Scientist: This site on a MarR family transcriptional regulator mixes greasy side chains with positively charged ones along a largely helical surface. A binder has to cover the first kind without stranding the second away from water or a partner. Ours is a 64-residue minibinder with two helices.

The target sequence is: MNIEQPNYLDVEVLKQFRIVFRSVRKHFQSVEQELGMSGAQLWALSEIDAQPGLTLSVLAKAMSLHQSTTSNLVEKLVSSGLVERKRSSQDARSVRLYPTQYGVDKLSLAPHPVKGLLPDALGRLPAPALARLHESLSALLDTMSQLELDAGESNPLSDH

The starting binder is: SEEELRRRREELIIEYVEKLVESFEALYKIWESGSKKAQKKFDKLDREREEIEKMLEEIKEKLQ

Backbone model:
Amino acid sequence: MNIEQPNYLDVEVLKQFRIVFRSVRKHFQSVEQELGMSGAQLWALSEIDAQPGLTLSVLAKAMSLHQSTTSNLVEKLVSSGLVERKRSSQDARSVRLYPTQYGVDKLSLAPHPVKGLLPDALGRLPAPALARLHESLSALLDTMSQLELDAGESNPLSDH
Amino acid sequence: SEEELRRRREELIIEYVEKLVESFEALYKIWESGSKKAQKKFDKLDREREEIEKMLEEIKEKLQ
């Protein structure tokens, strides 16, 4: 017997994805309106403030971004006066990143959550709920495994 | 007809998924750089998906 559940839950799940994206978009909008910076810039600034003196490669790893993308973010933060670069006196190729006082002050005004709505929400989920979500998303991705992922090509850290 | 409604439902779901993928791409550009072009594209896609949801709800009611 074909019960309604499969035919109606697929649309409901698609609506859940749209709601997640809309909520994330709304948070990025408030970051831009209140601070004049992108969500990525805010996250990078917060990482540098949490670990003053970190290198570009450590920052890229912390954000799960390619080095070139991270370098562009740091360049914008430096040009905006929010971050400064300091070269090691022992190795001129060892560049370390520090927040400026202006950067620290900007961070104090940031709308929460600083990392972004979705990462913060995932971190607050009870462990059993997060495990069930992970299992369900894995099942979906397995079903999709025969599909080309051209639409997701910009996300090199997609599910594994 | 019921057959026509079911075929229309399938078409709408395909269109919805295509727009959802485009929305994710736009959202990433907004997050990364605050691109104004990407912001406008996301907002348009969000409205279009919302309209498709209304059409899907109407089809669901007619198929009950």

Colleague: All the structures and binding outcomes here are computed, and none is measured. Each trial is compared with the reference, the best design up to that point.

Scientist: Binder Asp46, on the second helix, forms salt bridges with target Arg18 and Arg22. Does Asp46Ser bind better or worse than the starting design?

Colleague: Worse; predicted binding drops. Serine makes no lasting contact with the target, and binder Arg9 also slips off target Asn7. A short, neutral side chain probably cannot replace a carboxylate between these arginines. Asp46 stays.

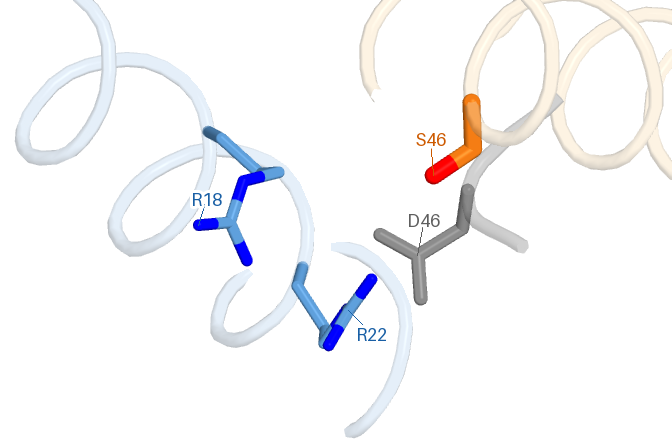
Asp46Ser with target Arg18 and Arg22; in close-ups the old side chain is gray, the new one orange and the target's residues blue. In every panel, a dashed line is a polar contact in that particular model; the description keeps to bonds found in a majority of the models.

Scientist: Binder Glu32, at the end of the first helix, touches target Thr69 and makes a backbone hydrogen bond to target Ser38. Suppose I claim Glu32Leu binds about equally. True or false?

Colleague: False; it is predicted to bind better. Leucine keeps both contacts and reaches target Leu73, while binder Trp31 gains target Met63. This patch seems to suit a hydrocarbon better than a charge that prefers water. Leu32 joins the reference.

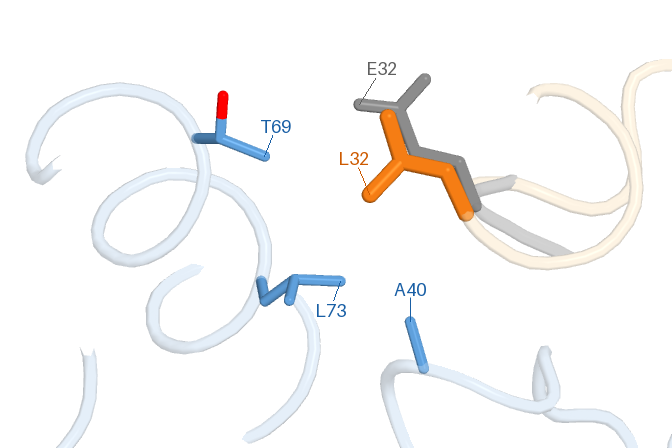
Glu32Leu with target Ala40, Thr69 and Leu73.

Scientist: In the first helix, binder Ile13 rests against target Val11. Is the Ile13Tyr variant a stronger binder?

Colleague: No, it is predicted to be weaker. Tyrosine meets target Leu14 instead, and binder Arg9 loses its hydrogen bond to the backbone of target Asn7 and its salt bridge with target Asp10. The bulky ring may nudge this end of the helix out of place. We keep isoleucine.

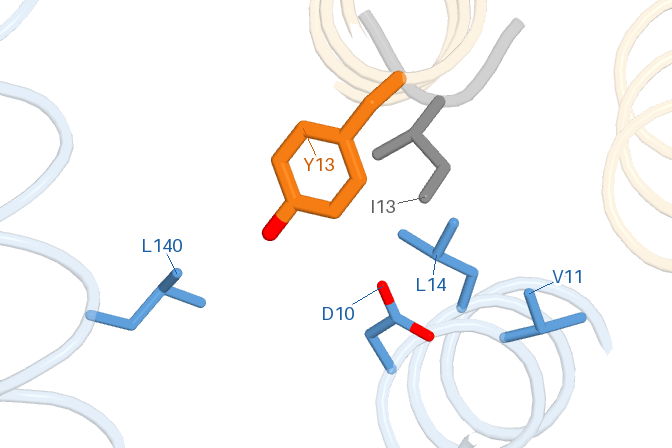
Ile13Tyr with target Asp10, Val11, Leu14 and Leu140.

Scientist: Binder Arg6, early in that helix, has no persistent partner on the target. Does Arg6Ile improve binding?

Colleague: No, predicted binding stays about the same. Isoleucine finds no partner either, so the extra hydrophobic surface apparently has nothing to cover. The reference is unchanged.

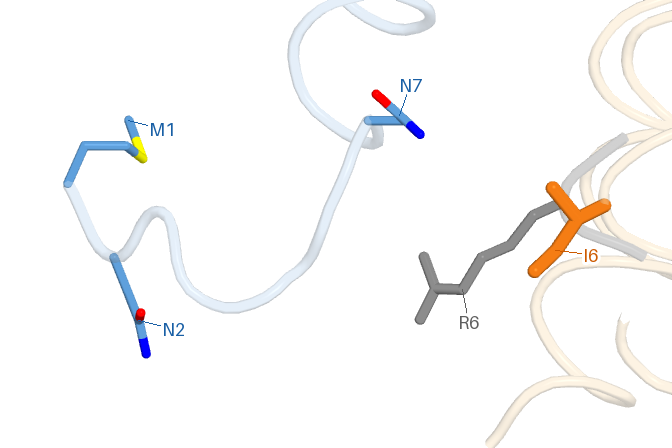
Arg6Ile with target Met1, Asn2 and Asn7.

Scientist: Binder Glu50, on the second helix, lies against target Arg18 and pairs with its charge. What would Glu50Asp do to target engagement?

Colleague: Probably no change, by the predictions. The shorter aspartate keeps the salt bridge but loses the side-by-side contact, while binder Leu20 picks up target Arg18. Either acid seems able to reach, and Glu50 remains.

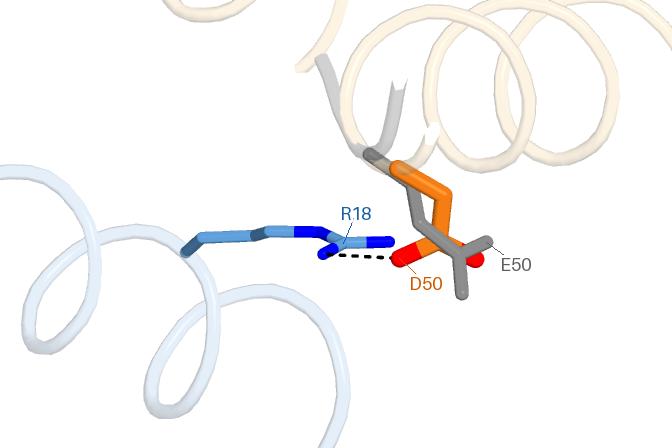
Glu50Asp with target Arg18.

Scientist: Binder Tyr28, on the first helix, only grazes target Leu65. With Tyr28Trp, does the binder become less sticky?

Colleague: No, it is modelled as about equally sticky. The larger ring does settle against target Leu65, but that added contact brings no clear advantage, so the substitution is not carried forward.

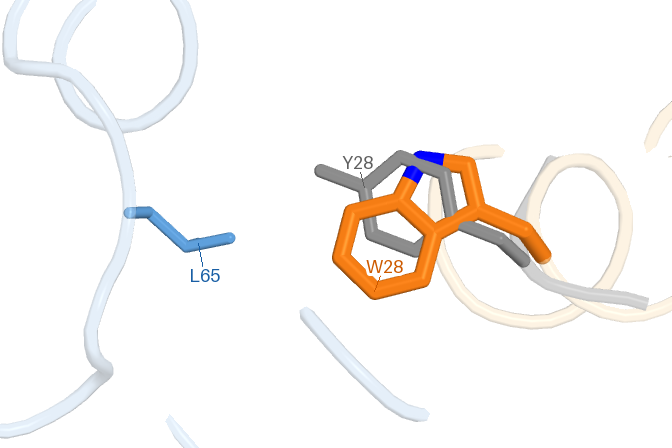
Tyr28Trp with target Leu65.

Scientist: Back to binder Arg6, which holds on to nothing in the target. If I order Arg6Lys, should I expect better or worse binding?

Colleague: Neither; the prediction is about the same. Lysine keeps the charge and likewise stays unengaged. Together with the isoleucine result, that suggests this position contributes little to the interface. Arg6 stays.

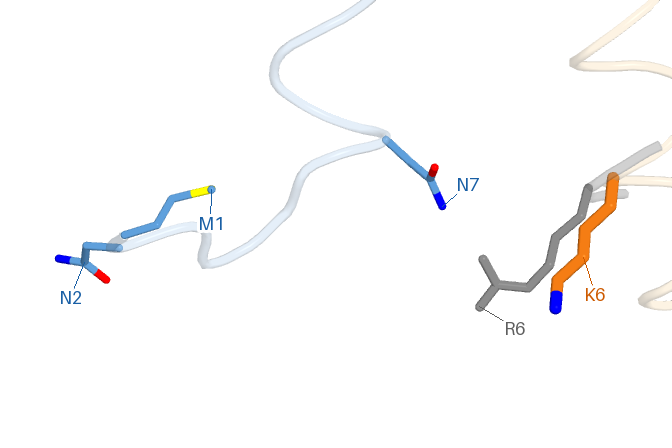
Arg6Lys with target Met1, Asn2 and Asn7.

Scientist: Binder Phe24, in the first helix, sits against target Phe21. True or false: Phe24Tyr and the reference bind about equally?

Colleague: True, according to the predictions. Tyrosine preserves the contact with target Phe21. The shared aromatic ring probably does the work, with the hydroxyl tolerated but unrewarded. We keep phenylalanine.

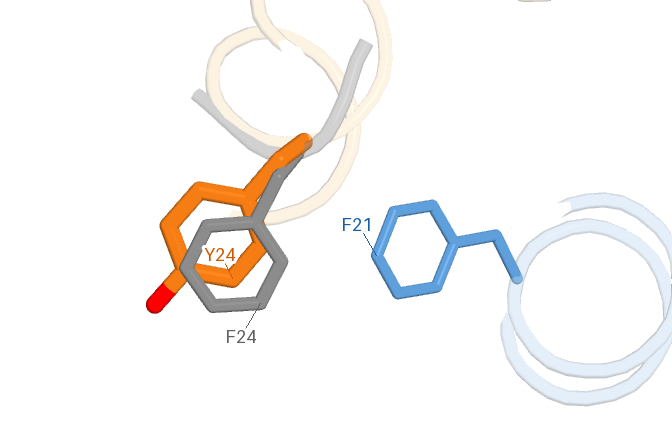
Phe24Tyr with target Phe21.

Scientist: On the second helix, binder Glu53 leans on target Lys15 and forms a salt bridge with target Arg18. Does Glu53Leu make a stronger binder?

Colleague: No, it is expected to bind about as well. Leucine still touches target Lys15, but the salt bridge goes, as does the contact between binder Arg49 and target Arg18. Perhaps the neighboring binder acids, Asp46 and Glu50, make this charge dispensable. The reference keeps Glu53.

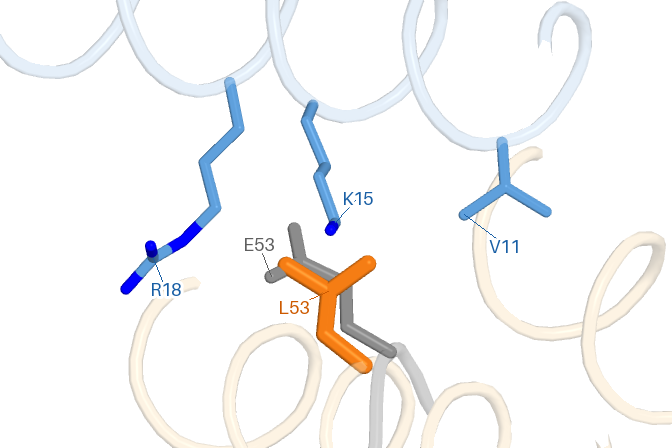
Glu53Leu with target Val11, Lys15 and Arg18.

Scientist: Binder Phe42, also on the second helix, touches target Phe21, Arg22 and Arg25. Does binding go up with Phe42Leu?

Colleague: No, it is predicted to bind worse. Leucine retains only target Arg25. Binder Asp46 shifts a salt bridge from target Arg18 to Arg25, and binder Trp31 loses target Met63. A broad, flat ring can lie against both aromatic and arginine side chains, and leucine is probably too small to span them. Phe42 stays.

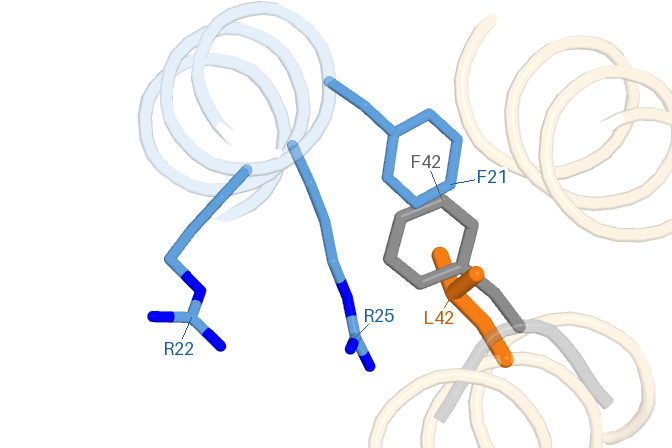
Phe42Leu with target Phe21, Arg22 and Arg25.

Scientist: In the loop between the helices, binder Ser33 just brushes target Ser38. What consequence do you predict for Ser33Glu?

Colleague: Probably no change in engagement. Glutamate only skims target Ser38 and Lys76, without forming a salt bridge. Being near an opposite charge does not appear to be enough, and serine remains.

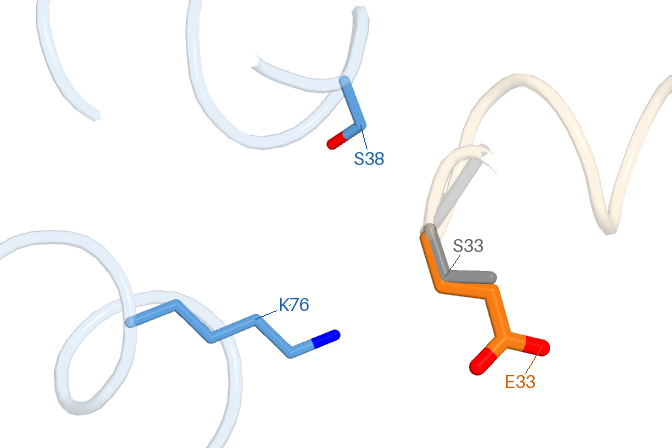
Ser33Glu with target Ser38 and Lys76.

Scientist: Return to binder Asp46 and its salt bridges with target Arg18 and Arg22. Does Asp46Glu make the binder less sticky?

Colleague: No, about equally sticky in the predictions. Glutamate keeps both bridges and lies along target Arg22. Binder Leu20 gains target Arg18, while binder Arg9 loses its hydrogen bond to target Asn7. Set beside serine, this suggests that the negative charge matters more than the exact length. Aspartate stays.

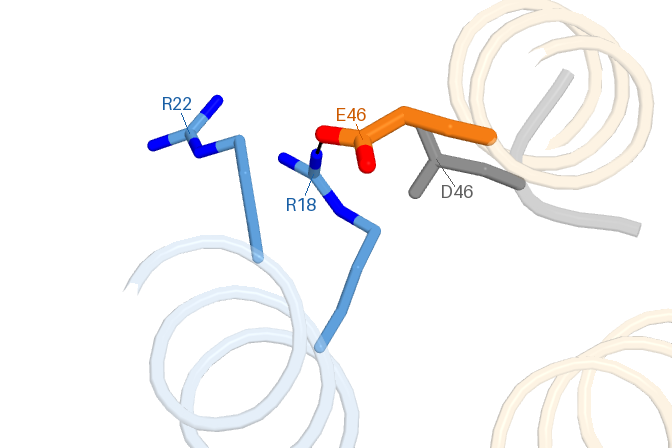
Asp46Glu with target Arg18 and Arg22.

Scientist: Binder Gly34, in the loop, makes only glancing contact with the target's Glu32 and Ser38. Would Gly34Asn bind better or worse than the reference?

Colleague: Better; predicted binding improves. Asparagine nestles against both target residues and hydrogen-bonds to the backbone of target Met37. Its amide probably supplies a polar anchor that glycine, lacking a side chain, cannot. The reference now carries Glu32Leu/Gly34Asn.

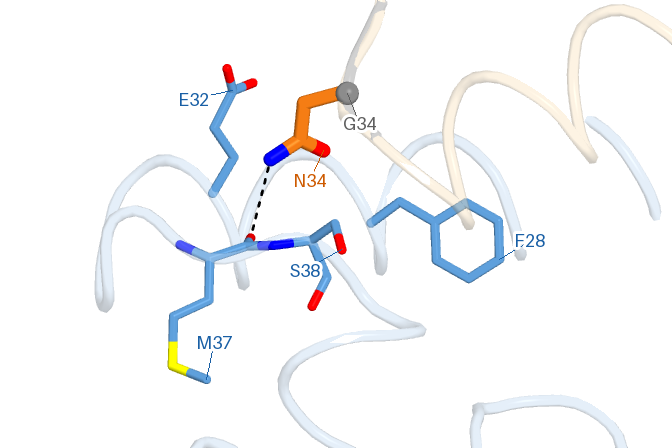
Gly34Asn with target Phe28, Glu32, Met37 and Ser38.

Scientist: Late in the second helix, binder Glu57 hydrogen-bonds to target Tyr8. Say I claim Glu57Asn binds about as well as the reference. True or false?

Colleague: True, the two are predicted to be about equal. Asparagine gives up that bond and only brushes target Lys15, while binder Lys36 gains a salt bridge with target Glu32. The lost bond may be worth little, or the gain may offset it. Glu57 is retained.

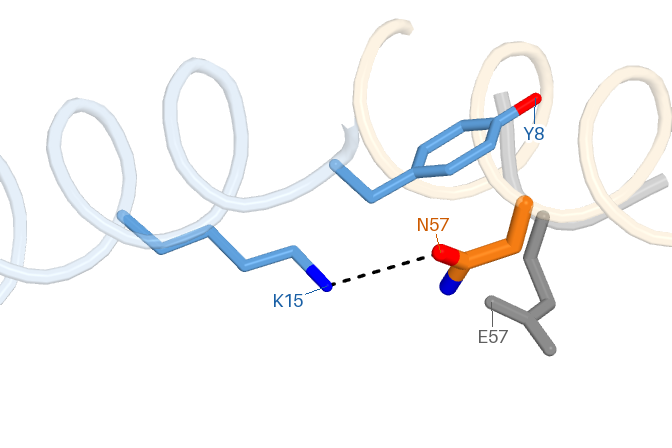
Glu57Asn with target Tyr8 and Lys15.

Scientist: Binder Arg49, on the second helix, lies against target Arg18, with their positive charges close together. Is Arg49His a stronger binder?

Colleague: Yes, it is predicted to be stronger. Histidine keeps the contact and, being mostly neutral, probably relieves the repulsion. Elsewhere, binder Asp46 gains a backbone hydrogen bond with target Arg18, and binder Lys36 pairs with target Glu32. Binder Glu50 loses its bridge to target Arg18, and binder Leu20 leaves target Phe17, so the cause is not cleanly separated. His49 enters the reference.

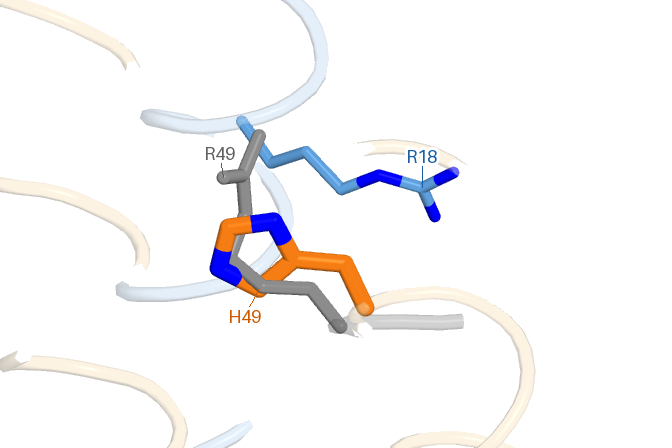
Arg49His with target Arg18.

Scientist: Binder Leu27, in the first helix, fits among target Phe21, Val24, Arg25 and Phe28. Does Leu27Glu improve binding?

Colleague: No, it is predicted to bind far worse. Glutamate touches only target Arg25, with no salt bridge. Binder Ile30 loses target Phe28, binder Phe42 loses target Phe21, and binder Lys36 parts from target Glu32, although binder Glu50 regains target Arg18. Burying a charge in this greasy hollow is likely costly and seems to loosen the surrounding interface. Leucine stays.

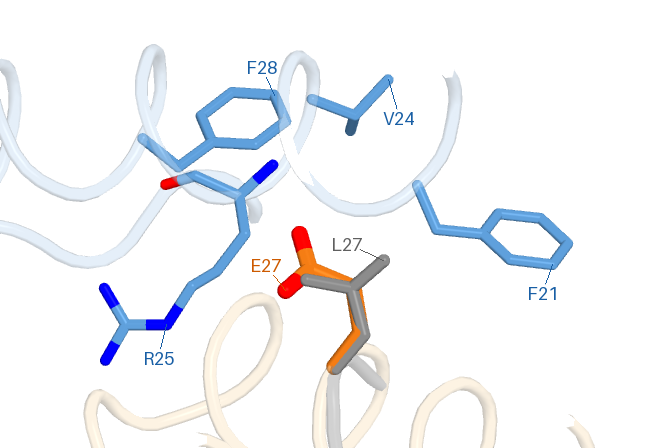
Leu27Glu with target Phe21, Val24, Arg25 and Phe28.

Scientist: Take binder Leu27 again, in that same hollow. How would Leu27Thr affect engagement?

Colleague: Probably weaker engagement, though the predicted loss is smaller than with glutamate. Threonine hardly reaches target Phe21, Val24 and Phe28. Binder Asp46 stops lying against target Arg22, and regained contacts, binder Leu20 with target Phe17 and binder Glu50 with target Arg18, do not make up the loss. Avoiding charge is apparently insufficient: the hollow also seems to need hydrophobic bulk. We keep Leu27.

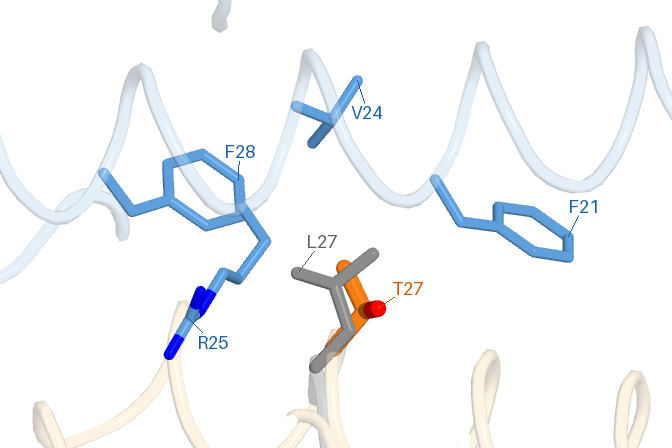
Leu27Thr with target Phe21, Val24, Arg25 and Phe28.

Scientist: One turn along, binder Ile30 rests on target Phe28. Does the binder become less sticky with Ile30Val?

Colleague: No, it is computed to be about equally sticky. Valine is one carbon smaller but still meets target Phe28, so either branched hydrophobic side chain seems adequate. Isoleucine remains.

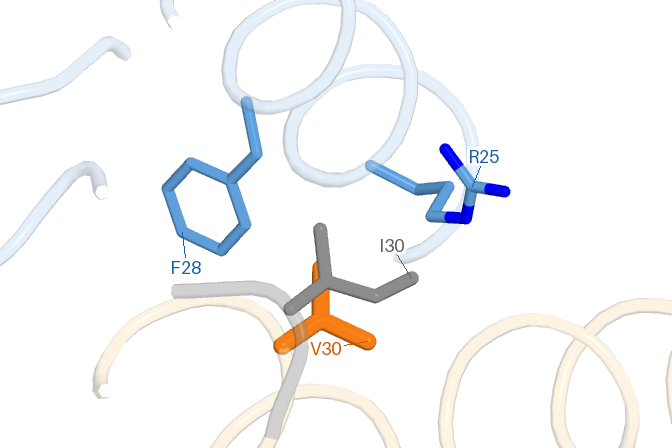
Ile30Val with target Arg25 and Phe28.

Scientist: Binder Asp43, on the second helix, forms a salt bridge with target Arg25. Should I expect better or worse binding from Asp43Asn?

Colleague: Neither; predicted binding is about the same. Asparagine hydrogen-bonds to the same arginine, while binder Asp46 loses its close fit against target Arg22. A neutral polar partner appears sufficient here. Asp43 stays.

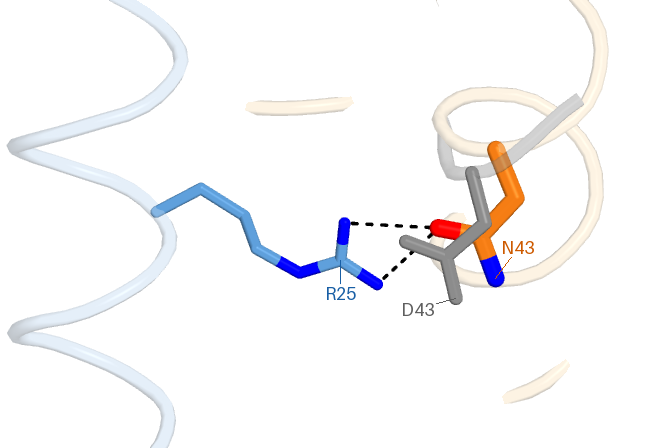
Asp43Asn with target Arg25.

Scientist: Which design comes out best overall?

Colleague: The one carrying Glu32Leu/Gly34Asn/Arg49His. It is predicted to bind far better than the starting design, and its modelled interface is a confident one.

Its sequence is: SEEELRRRREELIIEYVEKLVESFEALYKIWLSNSKKAQKKFDKLDREHEEIEKMLEEIKEKLQ

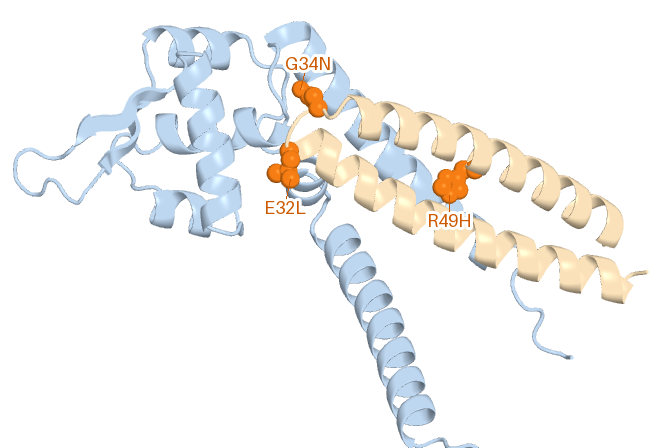
The whole final complex, with the target pale blue, the binder pale orange and the side chains that differ from the start as orange spheres.

Scientist: So what does this target want from a binder?

Colleague: The predictions favor a well-filled hydrophobic center: binder Leu27 among target Phe21, Val24 and Phe28, and the ring of binder Phe42 across target Phe21, Arg22 and Arg25. Beside these, binder position 24 accepts phenylalanine or tyrosine, and position 30 isoleucine or valine. Binder Trp31 contacts target Phe28, Trp43, Met63 and Leu65 and bonds to the backbone of target Gly39 and Ala40. It looks like an anchor, though no trial tests it.

Around the binder's loop, they favor leucine at 32 against target Thr69, and asparagine at 34 bonding to the backbone of target Met37. Facing target Arg18 and Arg22, they favor an acid at binder position 46 and histidine over arginine at 49. The charges at binder positions 43, 53 and 57 each appear dispensable on their own.

The predictions argue against a charged or small polar residue at binder position 27, shrinking the ring at 42 to leucine, dropping the acid at 46, crowding position 13 with tyrosine, and placing a positive charge against target Arg18.